The target is mannose-6-phosphate isomerase from Flavobacteriaceae.

Target sequence: MKEEKIQDILLPIIGQFVWGAKQGYGSFLNLEFGNPKTEFSGIYKPKEKNKFPFNEFENRHVTIKGEHTFFIYMSNWKIYAKENELAHDESEREEIEFALGFINGQKLNKIIINTKKNITELEFDLGGIIMISDENYADENYELWNFYTESDKVLTYRNDRKSSYEKAKMEFGKEKFTEINGIITCPNTV

Starting minibinder: MKLNVDLKSKHELISFMFKTFDDTVESGDLEYLFEVAEQVMEKYPEFKPEVKRMVKVFLKWYFK

Predicted starting complex, target first:
């Protein structure tokens, strides 16, 4: 069942440029890597409470995704330029946009998953650092980040230090989560 | 409104909720958001904690 280690799954984005780094809503961050690909939704009709003309037309969403997407989901995060914190998940929108503008275009050098502190760090070549941490709400398990790969699989890391690597369309509750221990560095050296 | 979706995976839930957030931002209709969230949680009780957190994170952003 376990065919790949976490380091092997993450390795393809090491040395790649991050692009399209943007805040979703609140603490959600998207980081795109690799060649851009367009995705088109099915046809939908916007809800009638929306402003004209959206209420009267059939639409499609178009989304541009990388070959790999690193999605920061429900965690706390901070963005640094070397030693200087530029923004965190509670910062004003303008501060966050500035920090993401700094991150965009950098190359990812290293990912560190520290299960003892429950901190994941993404380190970039021009001094960018994204630090991802647990919110300390331990009543229930939740995902800290997801990593979407070209094989339509998702590497998931939860606040309880467990991970899963399953198809994105796998039925909920069927994912196999296994415990992660220690400090995991990608690439393996250093 | 009656919700007509089939959500089998967590990633389908995430995609659907983000679309709902997009629609909410566009319309300003928070009652729509709450109605959708309640119907998802009712149809998929296993998603309740996830949906509550997603909505909480969105509202914190929306009102900031």
């Amino acid at each position: 069942m376990k065919e790949e280690k976490i380091q092997d799954i993450l390795l393809p984005i090491i040395g790649q440029f991050v692009w399209g780094a943007k805040q979703g809503y609140g603490s959600f961050l998207n980081l795109e890597f690799g060649n851009p690909k367009t995705e088109f939704s099915g046809i939908y009709k916007p809800k009638e409470k929306n402003k004209f003309p959206f209420n009267e037309f059939e639409n499609r969403h178009v989304t541009i995704k990388g070959e790999h997407t690193f999605f920061i989901y429900m965690s706390n995060w901070k963005i640094y330029a070397k030693e200087n914190e530029l923004a965190h998940d509670e910062s004003e929108r303008e501060e966050i946009e500035f920090a993401l503008g700094f991150i965009n275009g950098q190359k990812l050098n290293k990912i560190i998953i520290n299960t003892k502190k429950n901190i994941t760090e993404l380190e970039f070549d021009l001094g960018g650092i994204i630090m991802i941490s647990d919110e300390n709400y331990a009543d229930e398990n939740y995902e800290l980040w997801n990593f979407y790969t070209e094989s339509d699989k998702v590497l998931t890391y939860r606040n309880d230090r467990k991970s899963s690597y399953e198809k994105a369309k796998m039925e909920f509750g069927k994912e196999k989560f296994t415990e992660i221990n220690g400090i995991i560095t990608c690439p393996n050296t250093v | 409104m009656k919700l007509n979706v089939d959500l089998k995976s967590k990633h389908e839930l995430i995609s659907f909720m983000f679309k709902t957030f997009d629609d909410t931002v566009e319309s300003g209709d928070l009652e729509y958001l709450f109605e959708v969230a309640e119907q998802v949680m009712e149809k998929y009780p296993e998603f309740k904690p996830e949906v509550k957190r997603m909505v909480k994170v969105f509202l914190k952003w929306y009102f900031k």

Every structure and binding effect described here is a computational prediction, not a measurement.

## Trial 1: Two phenylalanines and a lysine

What happens when the binder takes F21M in helix 1, plus F47M and K48E in helix 3?

Prediction: The replacements stabilize the complex, giving a new running best. The flexible methionines keep the phenylalanines' hydrophobic contacts, M21 with target Y25 and M47 with target F172. Position 48 makes no lasting contact either way. Binder L13 and Y44 now also reach F172 and binder K10 pairs with target E175, while binder K8 loses its backbone hydrogen bond to F172. No single replacement can take the credit.

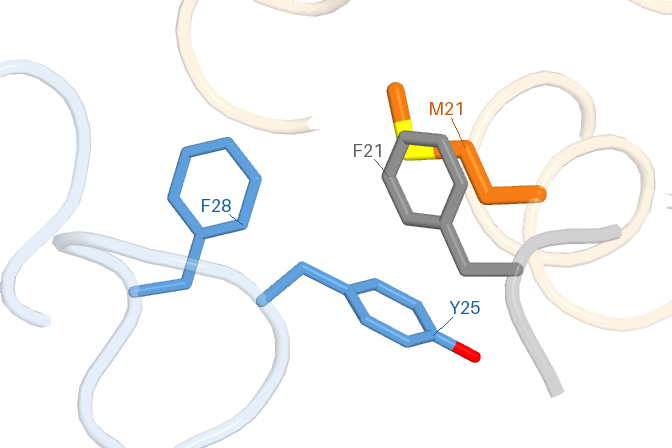
F21M beside target Y25 and F28, with the old side chain gray, the new one orange and target residues blue. The close-ups each come from a single predicted structure, whose polar contacts are dashed; the text counts only contacts that most of the models share.

## Trial 2: Position 50

Does shortening an acid in helix 3, E50D, matter?

Prediction: Stability is about the same, so E50 stays. Aspartate keeps the hydrogen bond to target Y73. It stops packing against that ring but also escapes the like charge of target E143, and these effects may cancel.

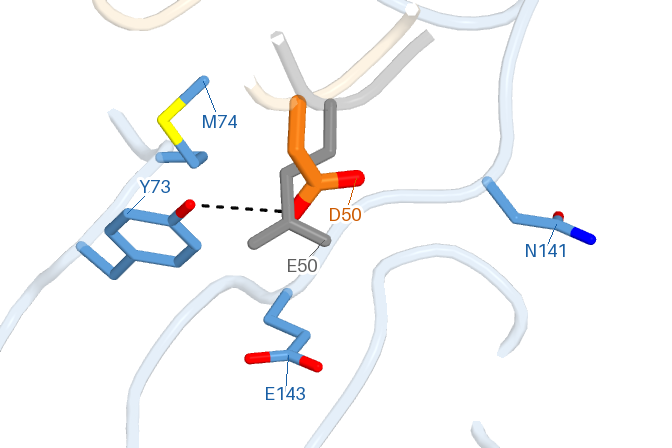
E50D with target Y73, M74, N141 and E143.

## Trial 3: Late in helix 1

How do M21E, D23S and V25E fare together?

Prediction: They destabilize the complex and are dropped. In the running best, binder M21 and V25 rest against target Y25, and binder D23 against target K47. Charged glutamates probably suit the aromatic ring poorly, but the variant cannot be placed reliably, so its contacts are unknown.

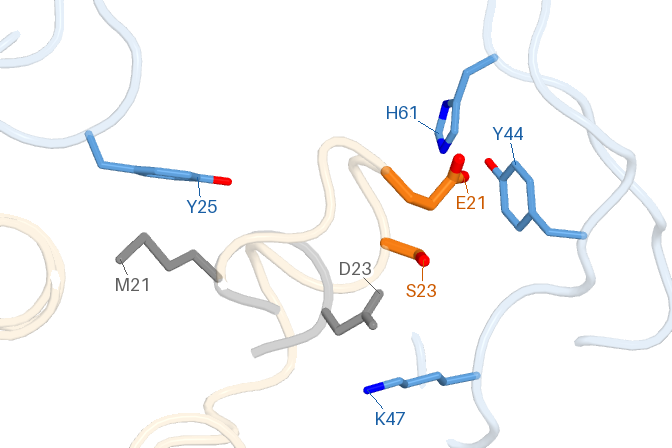
D23S and M21E laid onto the earlier design's pose, with target Y25, Y44, K47 and H61.

## Trial 4: Position 61

What does W61T do near the end of helix 3?

Prediction: The complex is destabilized, and W61 stays. Tryptophan spans target Y25, G26 and R93, with a backbone hydrogen bond to R93. Threonine touches only G26, hydrogen bonding to its backbone. That bond and new contacts elsewhere apparently cannot make up for the broad ring.

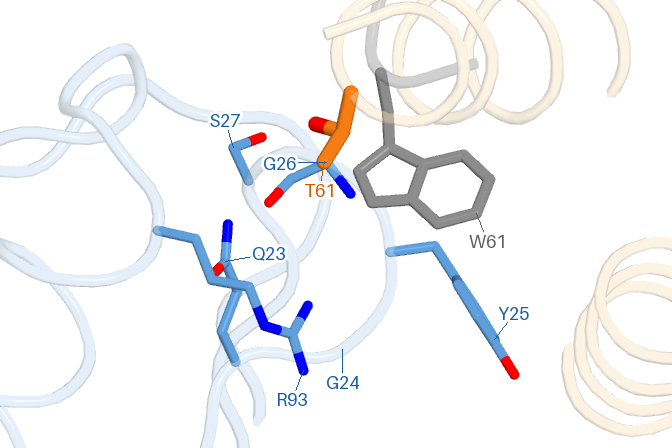
W61T with target Q23, G24, Y25, G26, S27 and R93.

## Trial 5: Three charged residues

What follows from D23S in helix 1, with R53I and K60R in helix 3?

Prediction: This set destabilizes the complex and is discarded. Binder R53 had lain against target M74 and Y142 and hydrogen bonded to the M74 backbone, which isoleucine's side chain cannot do. Binder K60 had paired with target E90, and D23 had touched target K47. With no trustworthy pose for the variant, the cause remains open.

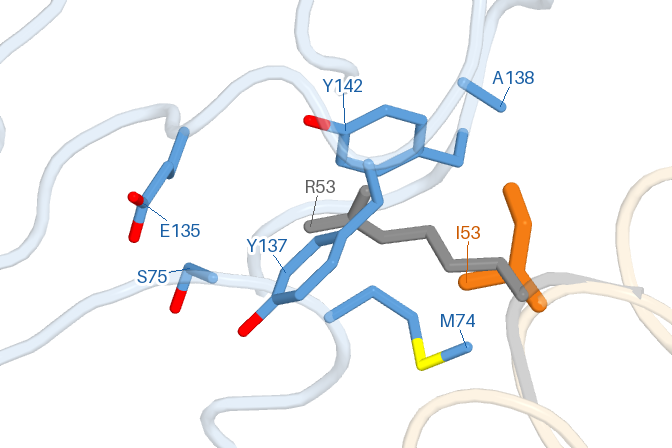
R53I with target M74, S75, E135, Y137, A138 and Y142.

## Trial 6: Positions 13 and 18

What is the effect of L13V and F18S, both in helix 1?

Prediction: The pair is destabilizing and is not kept. Binder L13 had met target F172, and binder F18 had nestled against target F28 and F71. A small, polar serine probably covers those rings poorly, though the variant's placement is uncertain and valine may share the blame.

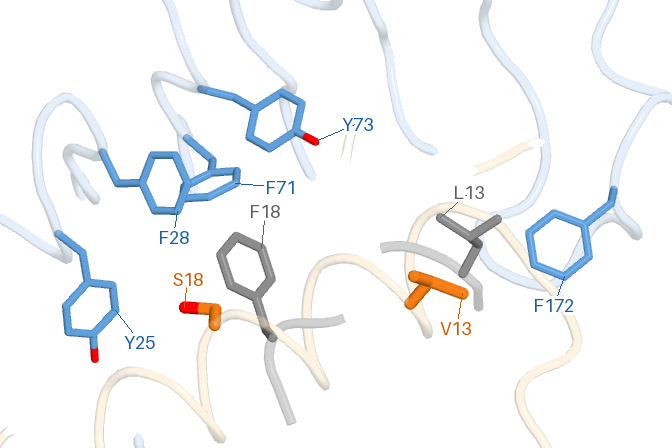
F18S and L13V with target Y25, F28, F71, Y73 and F172.

## Trial 7: Position 46

How does a charge reversal in helix 3, E46K, turn out?

Prediction: It stabilizes the complex and joins the running best. Glutamate only grazed target F172, whereas lysine packs against it, plausibly through its longer hydrocarbon stem. Binder E50 also reaches F172, and binder K8 regains its backbone bond there. The contacts that binder K10, L13 and Y44 gained in trial 1 fall away.

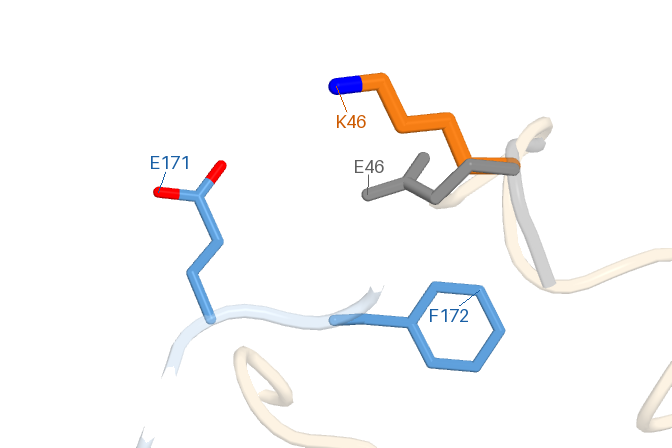
E46K with target E171 and F172, the old binder laid onto the new pose.

## Trial 8: Positions 6 and 18

What comes of D6E in the opening loop and F18L in helix 1?

Prediction: The complex is stabilized, and both are carried forward. Leucine contacts target F28 and F71 as phenylalanine did, while position 6 has no steady partner. Together with trial 6, this suggests position 18 needs hydrophobic bulk but not a ring. The contacts do not explain the gain itself.

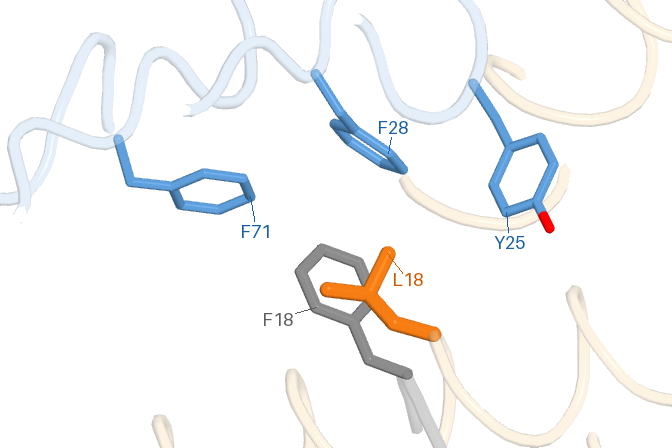
F18L with target Y25, F28 and F71.

## Trial 9: Two loops and helix 2

What about the loop replacements K8Q and K64E, with E31F in helix 2?

Prediction: Stability is essentially unchanged, and the running best stands. Binder Q8 retains the backbone bond to target F172 and adds contact with target E171. Binder K64 had hydrogen bonded to the backbone of target E90 and S91, whereas E64 brings a like charge near E90. Binder W61 also stops packing against target R93, and position 31 stays off the interface. Gains and losses may balance.

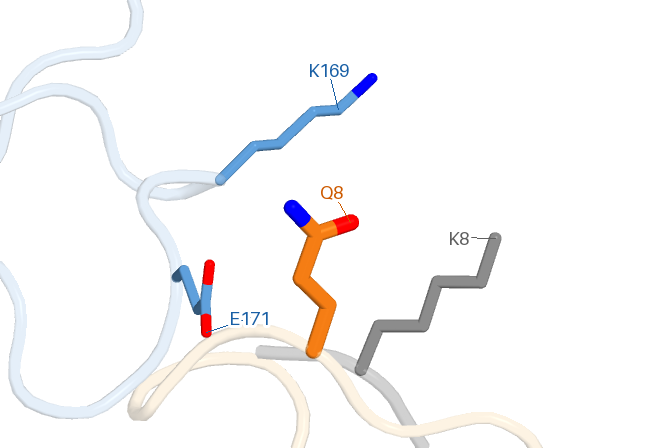
K8Q with target K169 and E171.

## Trial 10: Positions 11, 27 and 50

How does the binder respond to H11N and S27Q in helix 1, with E50V in helix 3?

Prediction: The complex is strongly destabilized, so none is kept. Binder N11 preserves histidine's hydrogen bond to target Y148 and adds one to the backbone of target A168, but loses target V154. Binder V50 cannot hydrogen bond to target Y73 and only brushes it. Either loss could outweigh binder Q27's new contact with target K47.

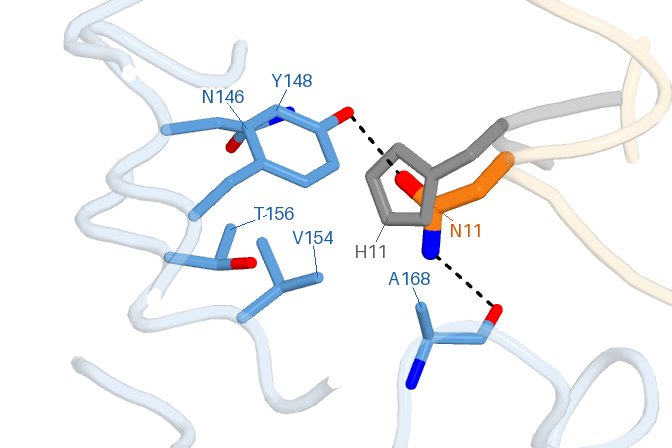
H11N with target N146, Y148, V154, T156 and A168.

## Trial 11: Positions 11 and 57

What do H11T in helix 1 and V57A in helix 3 bring?

Prediction: They destabilize the complex sharply and are set aside. Binder T11 holds target A168, bonding to its backbone, but loses target Y148 and V154. Binder A57 keeps target M74 but gives up valine's contacts with target G26 and F28. Both smaller side chains likely leave gaps, though their effects cannot be separated.

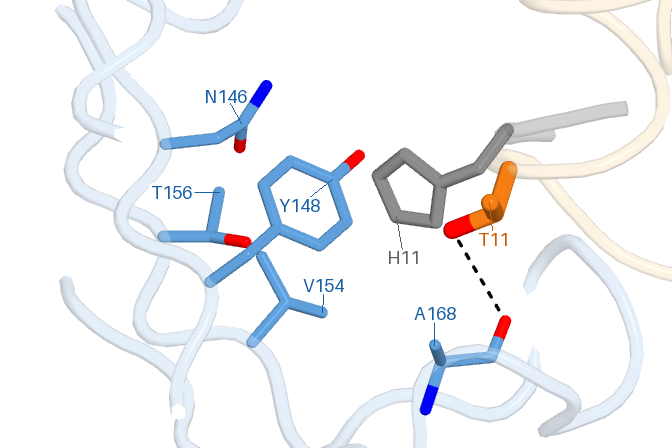
H11T with target N146, Y148, V154, T156 and A168.

## Trial 12: Position 13

What does L13F alone do in helix 1?

Prediction: Destabilization is large, and L13 remains. Leucine only skimmed target F172, and phenylalanine finds no stable partner. Meanwhile, binder E50 loses its hydrogen bond to target Y73 and its packing against Y73 and F172. The bulkier ring may disturb neighboring parts of the interface.

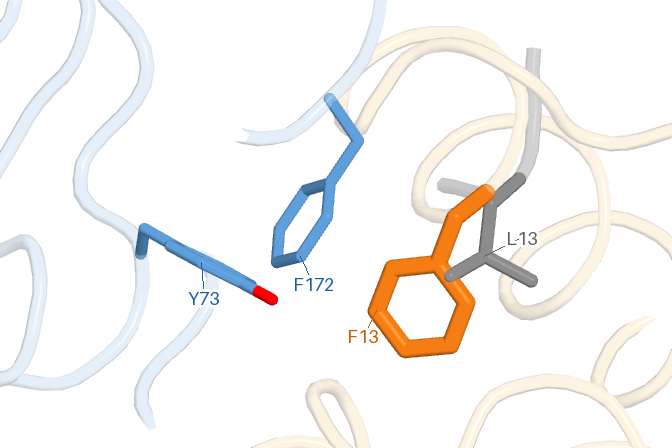
L13F with target Y73 and F172.

## Trial 13: Position 60

How does K60W in helix 3 affect the complex?

Prediction: It is strongly destabilizing, so K60 stays. Tryptophan still lies against target E90 but cannot form lysine's salt bridge, and binder K19 loses contact with target H61. Charge pairing seems to matter more here than size.

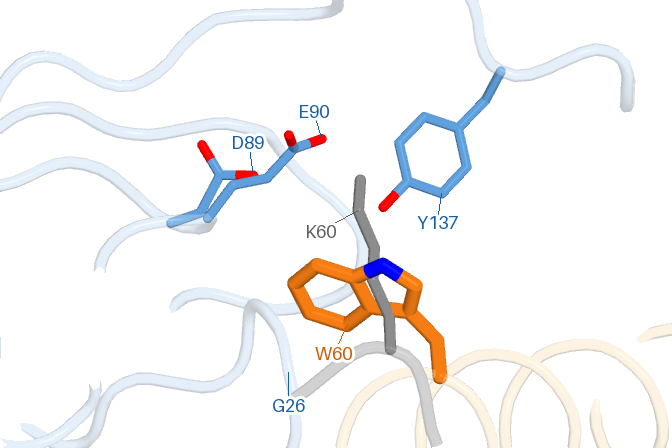
K60W with target G26, D89, E90 and Y137.

## Trial 14: Position 35

What changes with E35D in helix 2?

Prediction: The complex is stabilized, making this the running best. Neither acid touches the target consistently, so the contacts offer no explanation.

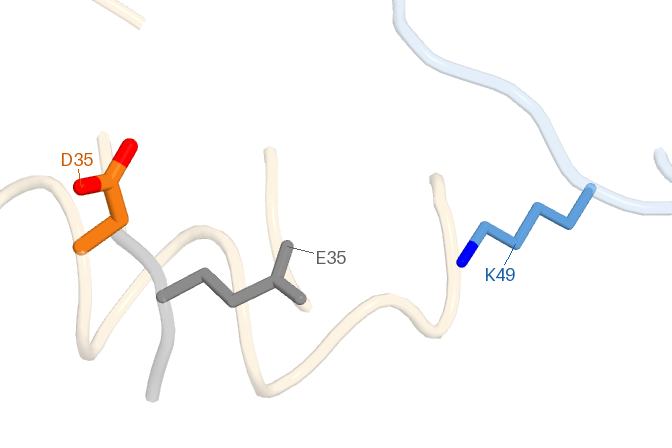
E35D with target K49.

## Trial 15: Position 49

What is the result of P49G in helix 3?

Prediction: Glycine destabilizes the complex and is not adopted. Proline had no lasting target contact, and glycine just grazes target E140. Binder K46 and E50 lose target F172, while binder L13 and Y44 regain it. A more flexible backbone may let the helix shift.

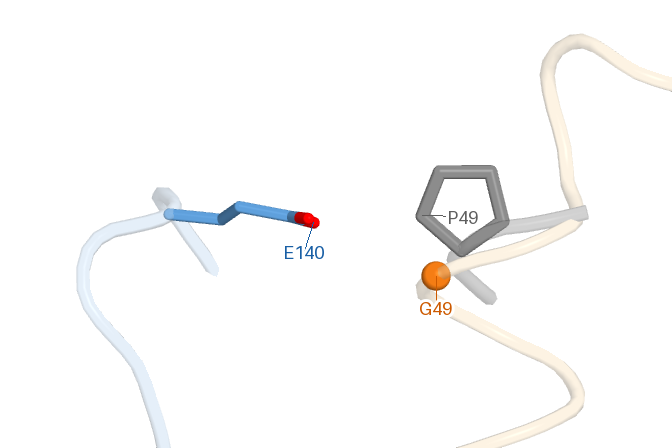
P49G with target E140.

## Trial 16: Position 12

How does E12D in helix 1 fare?

Prediction: The replacement destabilizes the complex, and E12 stays. Glutamate's faint contact with target K169 disappears. Aspartate's shorter reach or weaker helix preference could be responsible.

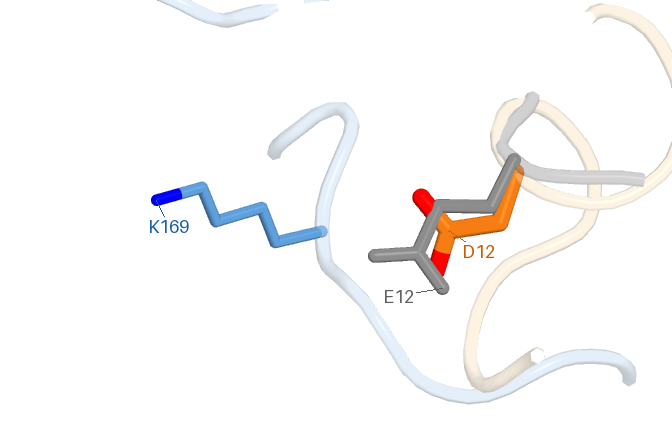
E12D with target K169.

## The final design

The overall best comes from trial 14 and carries D6E, F18L, F21M, E35D, E46K, F47M and K48E. Its modelled interface is confident, and its complex is predicted to be far more stable than the starting one.

Final sequence: MKLNVELKSKHELISFMLKTMDDTVESGDLEYLFDVAEQVMEKYPKMEPEVKRMVKVFLKWYFK

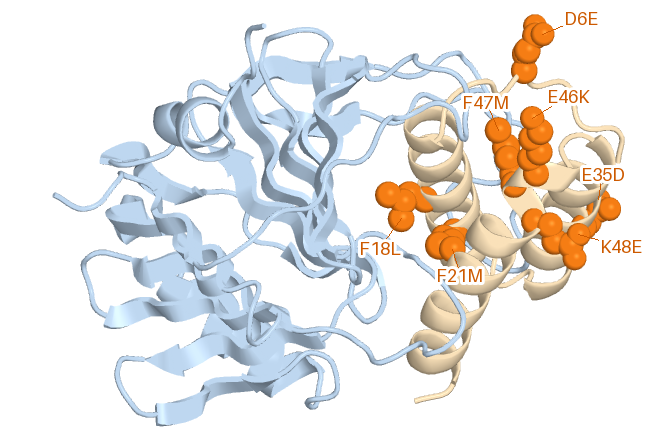
The final complex, with the target pale blue, the binder pale orange and side chains that differ from the start as orange spheres.

## What this target wants

The predictions favor hydrophobic cover for the target's aromatic residues. Binder M21, V25, F58 and the large ring of W61 meet target Y25. Binder L18, M54 and V57 meet target F28, while binder M47 and the stem of K46 lie against target F172. Leucine or methionine can replace phenylalanine at binder positions 18, 21 and 47.

They also favor specific polar partners: histidine at 11 for target Y148 and V154, an acid at 50 to hydrogen bond with target Y73, and lysine at 60 for target E90. Binder K10 and R53 add salt bridges to target E143 and E140.

Single replacements argue against threonine at 61, tryptophan at 60, phenylalanine at 13, glycine at 49 and aspartate at 12. Less certainly, since they were tried only in combination, the predictions disfavor smaller side chains at 11 and 57, serine at 18 or 23, and acids at 21 and 25.